# Side-chain replacements in a nanobody against a Bacillota multidrug transporter

The target is a multidrug transporter from Bacillota, possibly a single domain of it: MAEYEFKEKDWKLFRAKIGGWQEAYMEKLLEEYKEILSEDIPASKRFWKLEKKIREDQKNPGVLIDDMRRSTMLVNLYSLIGWQVISLEDLSDFSEDLQKKVAWFTGR

The starting nanobody (VHH), numbered sequentially along its chain: QVQLQESGGGLVQAGGSLRLSCAVSGITVDSKNMYWYRQAPGKQRELVAIIVRGGMILYADSAKGRFTISRDNTKNTVYLQMDNLKPEDTAVYYCNAYVRGTDYWGQGTQVTVSS

Here is the predicted structure of the unmutated complex.
Amino acid sequence: MAEYEFKEKDWKLFRAKIGGWQEAYMEKLLEEYKEILSEDIPASKRFWKLEKKIREDQKNPGVLIDDMRRSTMLVNLYSLIGWQVISLEDLSDFSEDLQKKVAWFTGR
Amino acid sequence: QVQLQESGGGLVQAGGSLRLSCAVSGITVDSKNMYWYRQAPGKQRELVAIIVRGGMILYADSAKGRFTISRDNTKNTVYLQMDNLKPEDTAVYYCNAYVRGTDYWGQGTQVTVSS
């Protein structure tokens, strides 16, 4: 179909990779949380700063994807790149059509 | 439960503008991805724009540079500002949310662009 350029192999690959991408990203977030806990401010302020940070991070697709369907794969990939969870190099095993589509979106 | 209602469609001349609204109840518009689709006569329903719960926005190629999706959390409403309208934009426009495995759709609003 003219508006669908994904292939089933890309979907299977996305499903296989997303867990690892999210784990790697959340390791980076955990380092940020350690920095918050180490700040020279009262304990209560560190506690509530961390709570706010975690709550906001749940909006990041590197932490949580609400809508994981074949029809949403491209928007999820674009979002993952836009939030810097992954880069275009992370898509090297995907079809060339998918890589071109995502690269085109990020060039805008 | 979850309900979506579009408004703001109508007849407009090419080059004109329309602003579509989607009033939402049952969820908050910043808690789920919100979608605009359209369906022209004899064609399949196609994606126009997405605002992801985290605020990232994506447009279909046909909408880039002319359409703007936005949301107003205080009114629990999603908007589609459509500028420089063309006859090929003529369609029924639908607001959509995917919530706990179910697609919810509005009734649609007709947009007709005359040459």

All structures and binding outcomes here are computed predictions, and none comes from an experiment.

## Candidate 1: Y35R

Predicted affinity falls with Y35R, in CDR1. In the starting design, which is the first reference, the binder's Tyr35 hydrogen-bonds to the target's Asp67. Arginine could in principle pair with that aspartate, but the candidate has no reliably modelled binding mode, so the cause of the decline is uncertain.

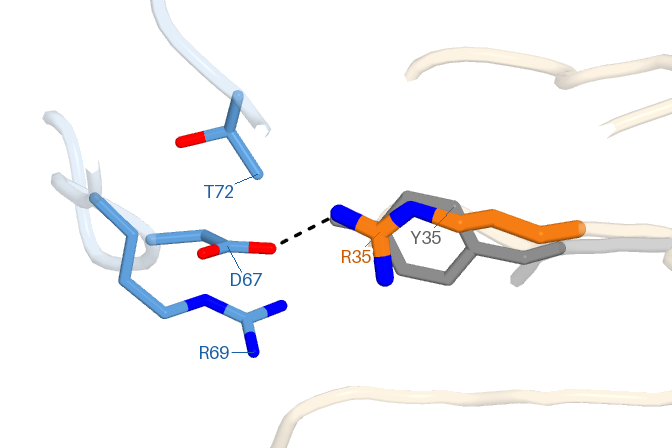
Y35R beside target Asp67, Arg69 and Thr72, with the old side chain gray, the new one orange and target residues blue. These views use one predicted model apiece and draw its polar contacts as dashes; the discussion ignores those that don't recur across predictions.

## Candidate 2: V52W

V52W, in CDR2, underperforms the reference in silico. The binder's Val52 only grazes Val75 on a target helix. Tryptophan offers far more nonpolar surface, but the placement of this candidate is too uncertain to show what the ring does. The starting design stays.

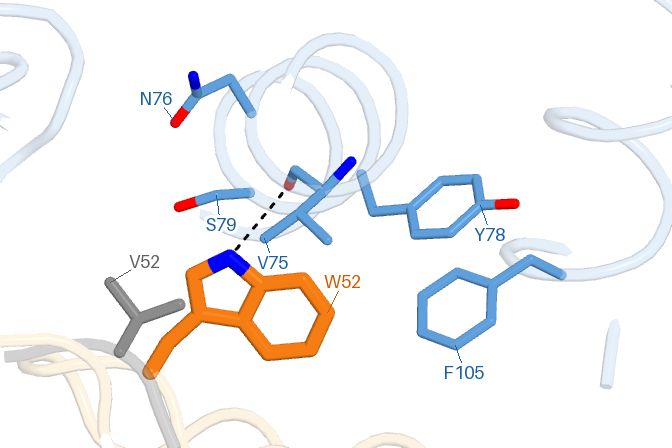
V52W with target Val75, Asn76, Tyr78, Ser79 and Phe105.

## Candidate 3: D103Y

The CDR3 replacement D103Y is predicted to destabilize the complex, and is dropped. The binder's Asp103 forms a salt bridge with the target's Arg69. No dependable arrangement emerges with tyrosine, plausibly because a neutral ring cannot supply the complementary charge.

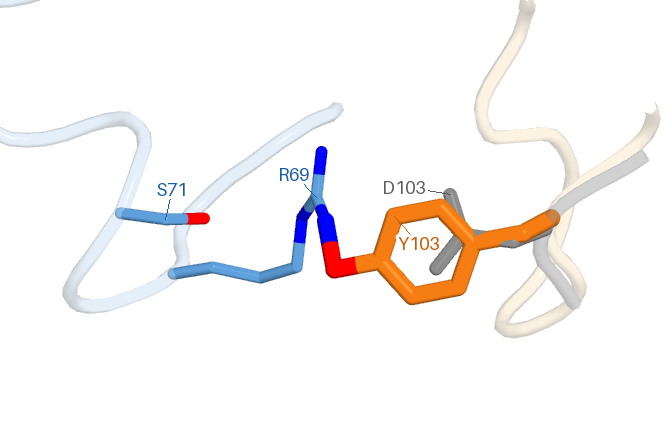
D103Y near target Arg69 and Ser71.

## Candidate 4: Y35L + L58S

Together, Y35L + L58S come out behind in the prediction. Leucine cannot make the hydrogen bond from the binder's Tyr35 to target Asp67. Serine shortens Leu58 in CDR2, which rests against target Val75, Tyr78 and Phe105. Either loss could matter, and the unresolved complex cannot separate them. Neither replacement is kept.

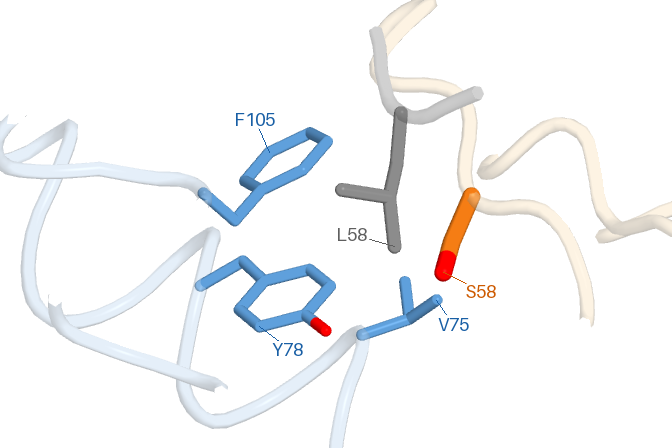
L58S with target Val75, Tyr78 and Phe105.

## Candidate 5: L58I + D103Y

With L58I + D103Y, predicted affinity again falls below that of the starting design, which remains the reference. Isoleucine keeps binder position 58 hydrophobic, while tyrosine removes the charge facing target Arg69. The binding mode is uncertain, and since D103Y is unfavorable alone, little can be learned about isoleucine here.

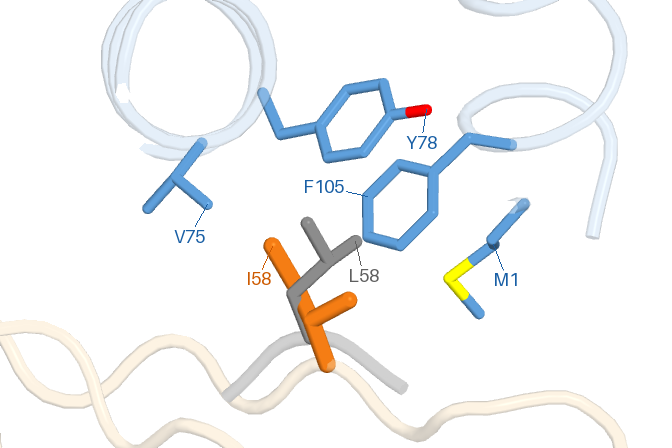
L58I with target Met1, Val75, Tyr78 and Phe105.

## Candidate 6: N33T

N33T, in CDR1, is predicted to stabilize the complex greatly. The binder's Asn33 only brushes target Asp67, whereas Thr33 hydrogen-bonds to Asp66, both through backbone and through side-chain contact. A short hydroxyl-bearing residue seems well suited to this acidic loop.

Elsewhere, binder Tyr35 gains a hydrogen bond to target Arg69, and binder Arg53 meets target Leu64. The binder's Met56 trades target Gly82 for Phe105, while its Leu58 and Lys64 lose contact with target Phe105 and Trp104, respectively. This candidate becomes the reference.

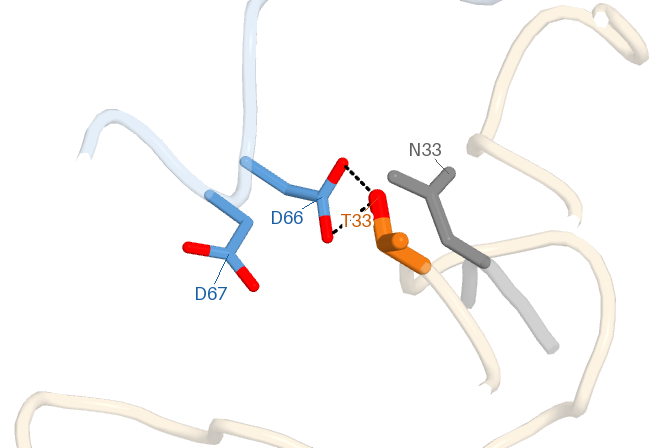
N33T beside target Asp66 and Asp67.

## Candidate 7: I50A

Adding I50A in CDR2 puts the design behind in the prediction. The binder's Ile50 sits against target Val75, which alanine scarcely reaches. Binder Val52 also shifts from Val75 to target Ser79, and binder Tyr35 loses its bond to target Arg69. New contacts from the binder's Arg53 and Met56 apparently cannot offset the thinner hydrophobic cover, so Ile50 stays.

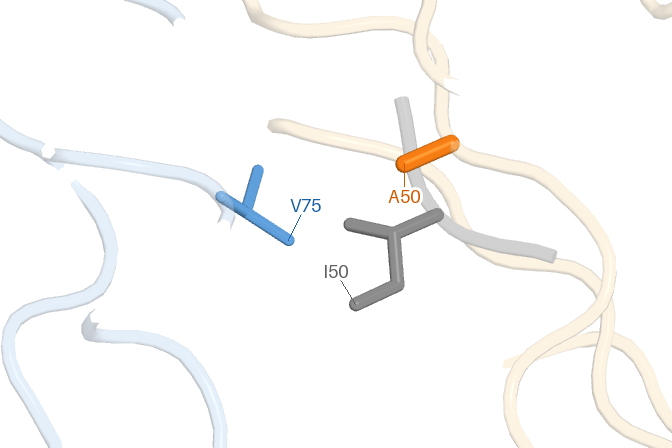
I50A facing target Val75.

## Candidate 8: K32P

K32P, in CDR1, leaves predicted affinity essentially unchanged. The binder's Lys32 lies against target Asp66, and proline keeps only a faint contact. Meanwhile, binder Thr33 and Arg53 settle against target Asp67 and Asp66, respectively, which may compensate. The lysine appears dispensable, but the replacement brings no advantage and is not adopted.

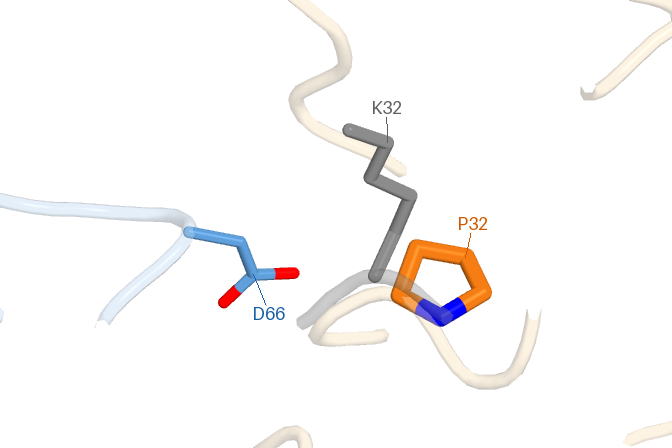
K32P next to target Asp66.

## Candidate 9: T33K

Predicted affinity falls sharply with T33K. The replacement removes the binder threonine that hydrogen-bonds to target Asp66, and no trustworthy complex emerges. A positive charge might seem ideal beside an acidic loop, but the comparison with asparagine and lysine suggests that threonine's compact shape and hydroxyl matter more. Thr33 is retained.

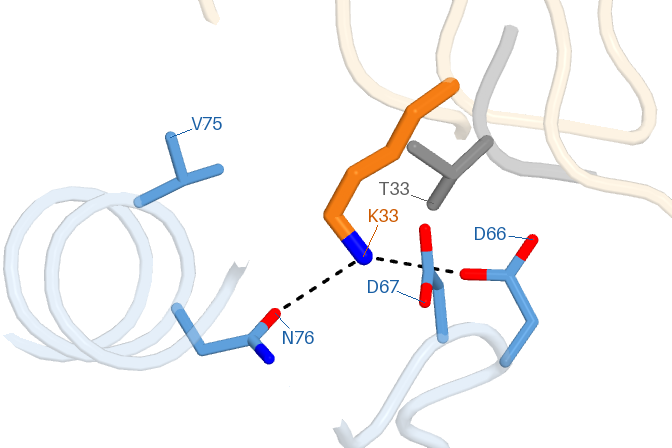
T33K with target Asp66, Asp67, Val75 and Asn76.

## Candidate 10: V52S + M56F

The CDR2 pair V52S + M56F underperforms in silico. In the reference, binder Val52 leans on target Val75, while serine makes only glancing contact with Val75 and Ser79. The binder's Met56 touches target Tyr78, Ser79 and Phe105, and phenylalanine exchanges Phe105 for Gly82 and Trp83. Lost nonpolar contact at position 52 may be the cost, though neither replacement is isolated. Both are discarded.

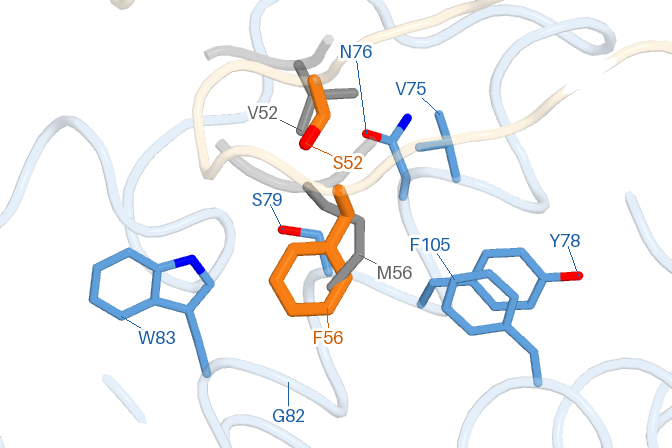
V52S + M56F with target Val75, Asn76, Tyr78, Ser79, Gly82, Trp83 and Phe105.

## Candidate 11: D103W

D103W is predicted to destabilize the complex severely, and the reference stands. The salt bridge from binder Asp103 to target Arg69 can no longer form, and the binding mode is unresolved. Aromatic rings can stack against arginine, but the results for both tyrosine and tryptophan suggest that this site prefers a small, negatively charged partner.

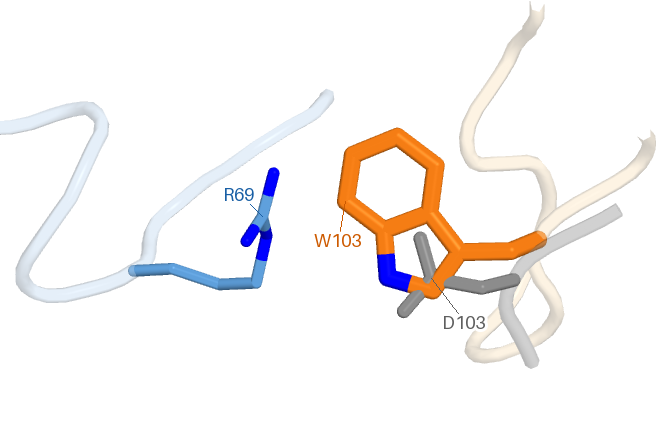
D103W beside target Arg69.

## Candidate 12: Y98Q

Y98Q, in CDR3, comes out far behind in the prediction and is set aside. The binder's Tyr98 lies against target Asp67 and Arg69, while the glutamine candidate cannot be placed with confidence. Glutamine can hydrogen-bond but lacks a broad, rigid face, which may be what this stretch of loop needs.

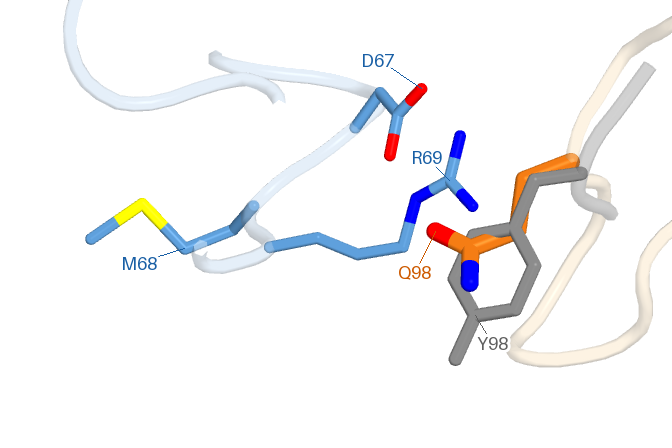
Y98Q with target Asp67, Met68 and Arg69.

## Candidate 13: V52W

Predicted affinity rises when V52W is made in the reference carrying N33T. Where binder Val52 contacts target Val75 alone, tryptophan spreads across Val75, Tyr78 and Ser79. Binder Arg53 also gains a salt bridge with target Asp66 and a hydrogen bond to the backbone of target Leu64. In exchange, binder Tyr35 loses its bond to target Arg69 and its contact with Thr72, and binder Met56 leaves target Phe105.

The same replacement is unfavorable in candidate 2, which differs only at position 33. Thr33 may anchor the nanobody so that the large ring can lie usefully along the helix. This candidate is the new reference.

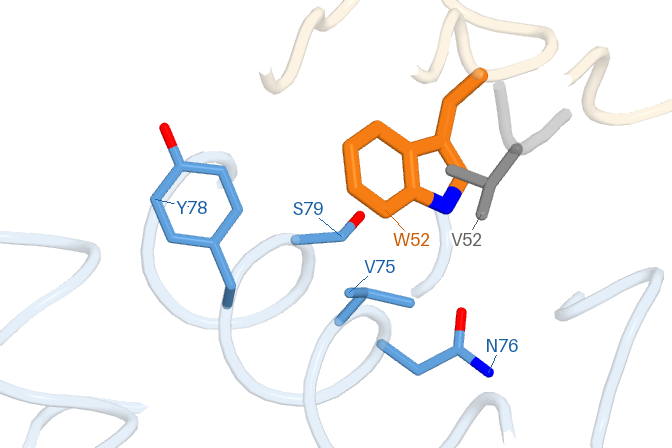
V52W with target Val75, Asn76, Tyr78 and Ser79.

## Candidate 14: L58K

L58K underperforms by a wide margin in silico, so leucine stays. The binder's Leu58 nestles among target Val75, Tyr78 and Phe105. The lysine candidate has no credible placement, but a likely explanation is the cost of burying a charge in this hydrophobic patch.

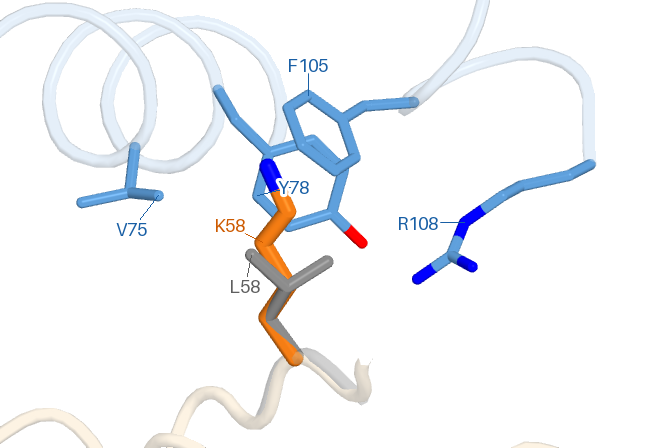
L58K laid onto the earlier design's pose, with target Val75, Tyr78, Phe105 and Arg108.

## Candidate 15: I57V + L58I

The CDR2 pair I57V + L58I causes a steep fall in predicted affinity. Valine gives up the marginal contact of binder Ile57 with target Tyr78. Isoleucine at binder position 58 keeps target Tyr78 and Phe105 but misses Val75. Binder Trp52 also loses target Tyr78, and binder Arg53 loses its bonds to target Leu64 and Asp66.

Moving the side-chain branch closer to the backbone at position 58 may unsettle the CDR2 fit, although I57V could contribute too. Neither replacement is carried forward.

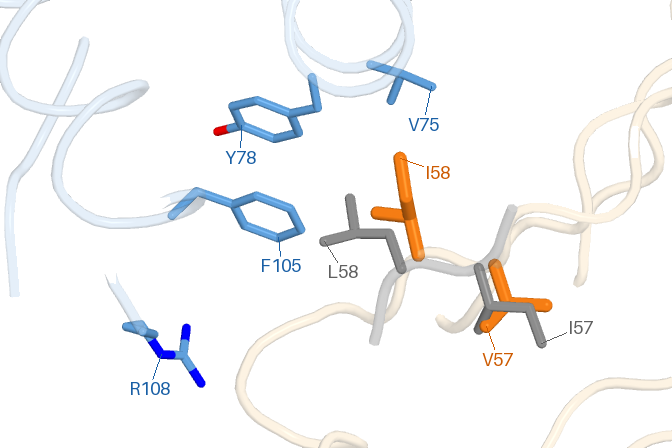
I57V + L58I with target Val75, Tyr78, Phe105 and Arg108.

## Candidate 16: I57K + Y59L

I57K + Y59L, both in CDR2, come out ahead in the prediction. The binder's Lys57 skims target Tyr78 just as isoleucine does, and its Leu59 preserves the backbone hydrogen bond that tyrosine makes with target Arg108. In the framework, binder Asp61 gains a hydrogen bond to target Trp104, while binder Arg53 loses its packing against target Leu64. These small shifts do not clearly explain the gain, and neither replacement can be credited alone. Both are kept.

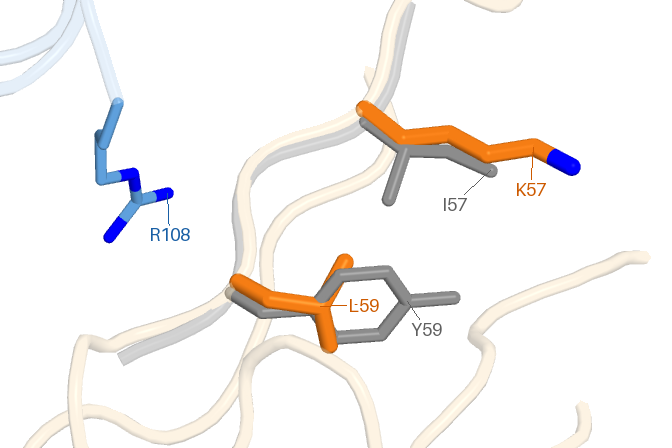
I57K + Y59L near target Arg108.

## The resulting design

The best design overall carries N33T + V52W + I57K + Y59L. It far outperforms the starting nanobody in silico, and its interface is modelled with confidence.

Its sequence is: QVQLQESGGGLVQAGGSLRLSCAVSGITVDSKTMYWYRQAPGKQRELVAIIWRGGMKLLADSAKGRFTISRDNTKNTVYLQMDNLKPEDTAVYYCNAYVRGTDYWGQGTQVTVSS

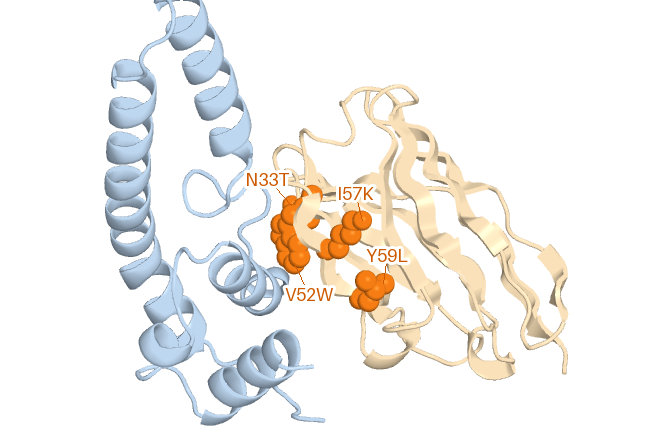
The final complex, with the target pale blue, the binder pale orange and side chains that differ from the start as orange spheres.

## What this target wants from a binder

At the target loop holding Asp66, Asp67 and Arg69, the predictions favor closely matched polar partners. On the binder, these are a compact Thr33 and a positive Arg53 for Asp66, a hydrogen-bonding Tyr35 for Asp67, an aromatic Tyr98 against the loop, and a negative Asp103 for Arg69.

On the target's helical surface around Val75, Tyr78, Ser79 and Phe105, they favor substantial nonpolar side chains: the binder's Ile50, Met56 and Leu58, plus Trp52 when Thr33 is present. At the edges of the final model, binder Asp30 and Asp61 form salt bridges with target Lys59 and Arg108, respectively, though neither is tested by replacement. Binder positions 32, 57 and 59 appear more tolerant of change.

The predictions disfavor lysine at binder positions 33 and 58, arginine at 35, alanine at 50, glutamine at 98 and aromatic rings at 103. They also counsel against assuming that a conservative swap is harmless, or that a replacement behaves the same way in every background.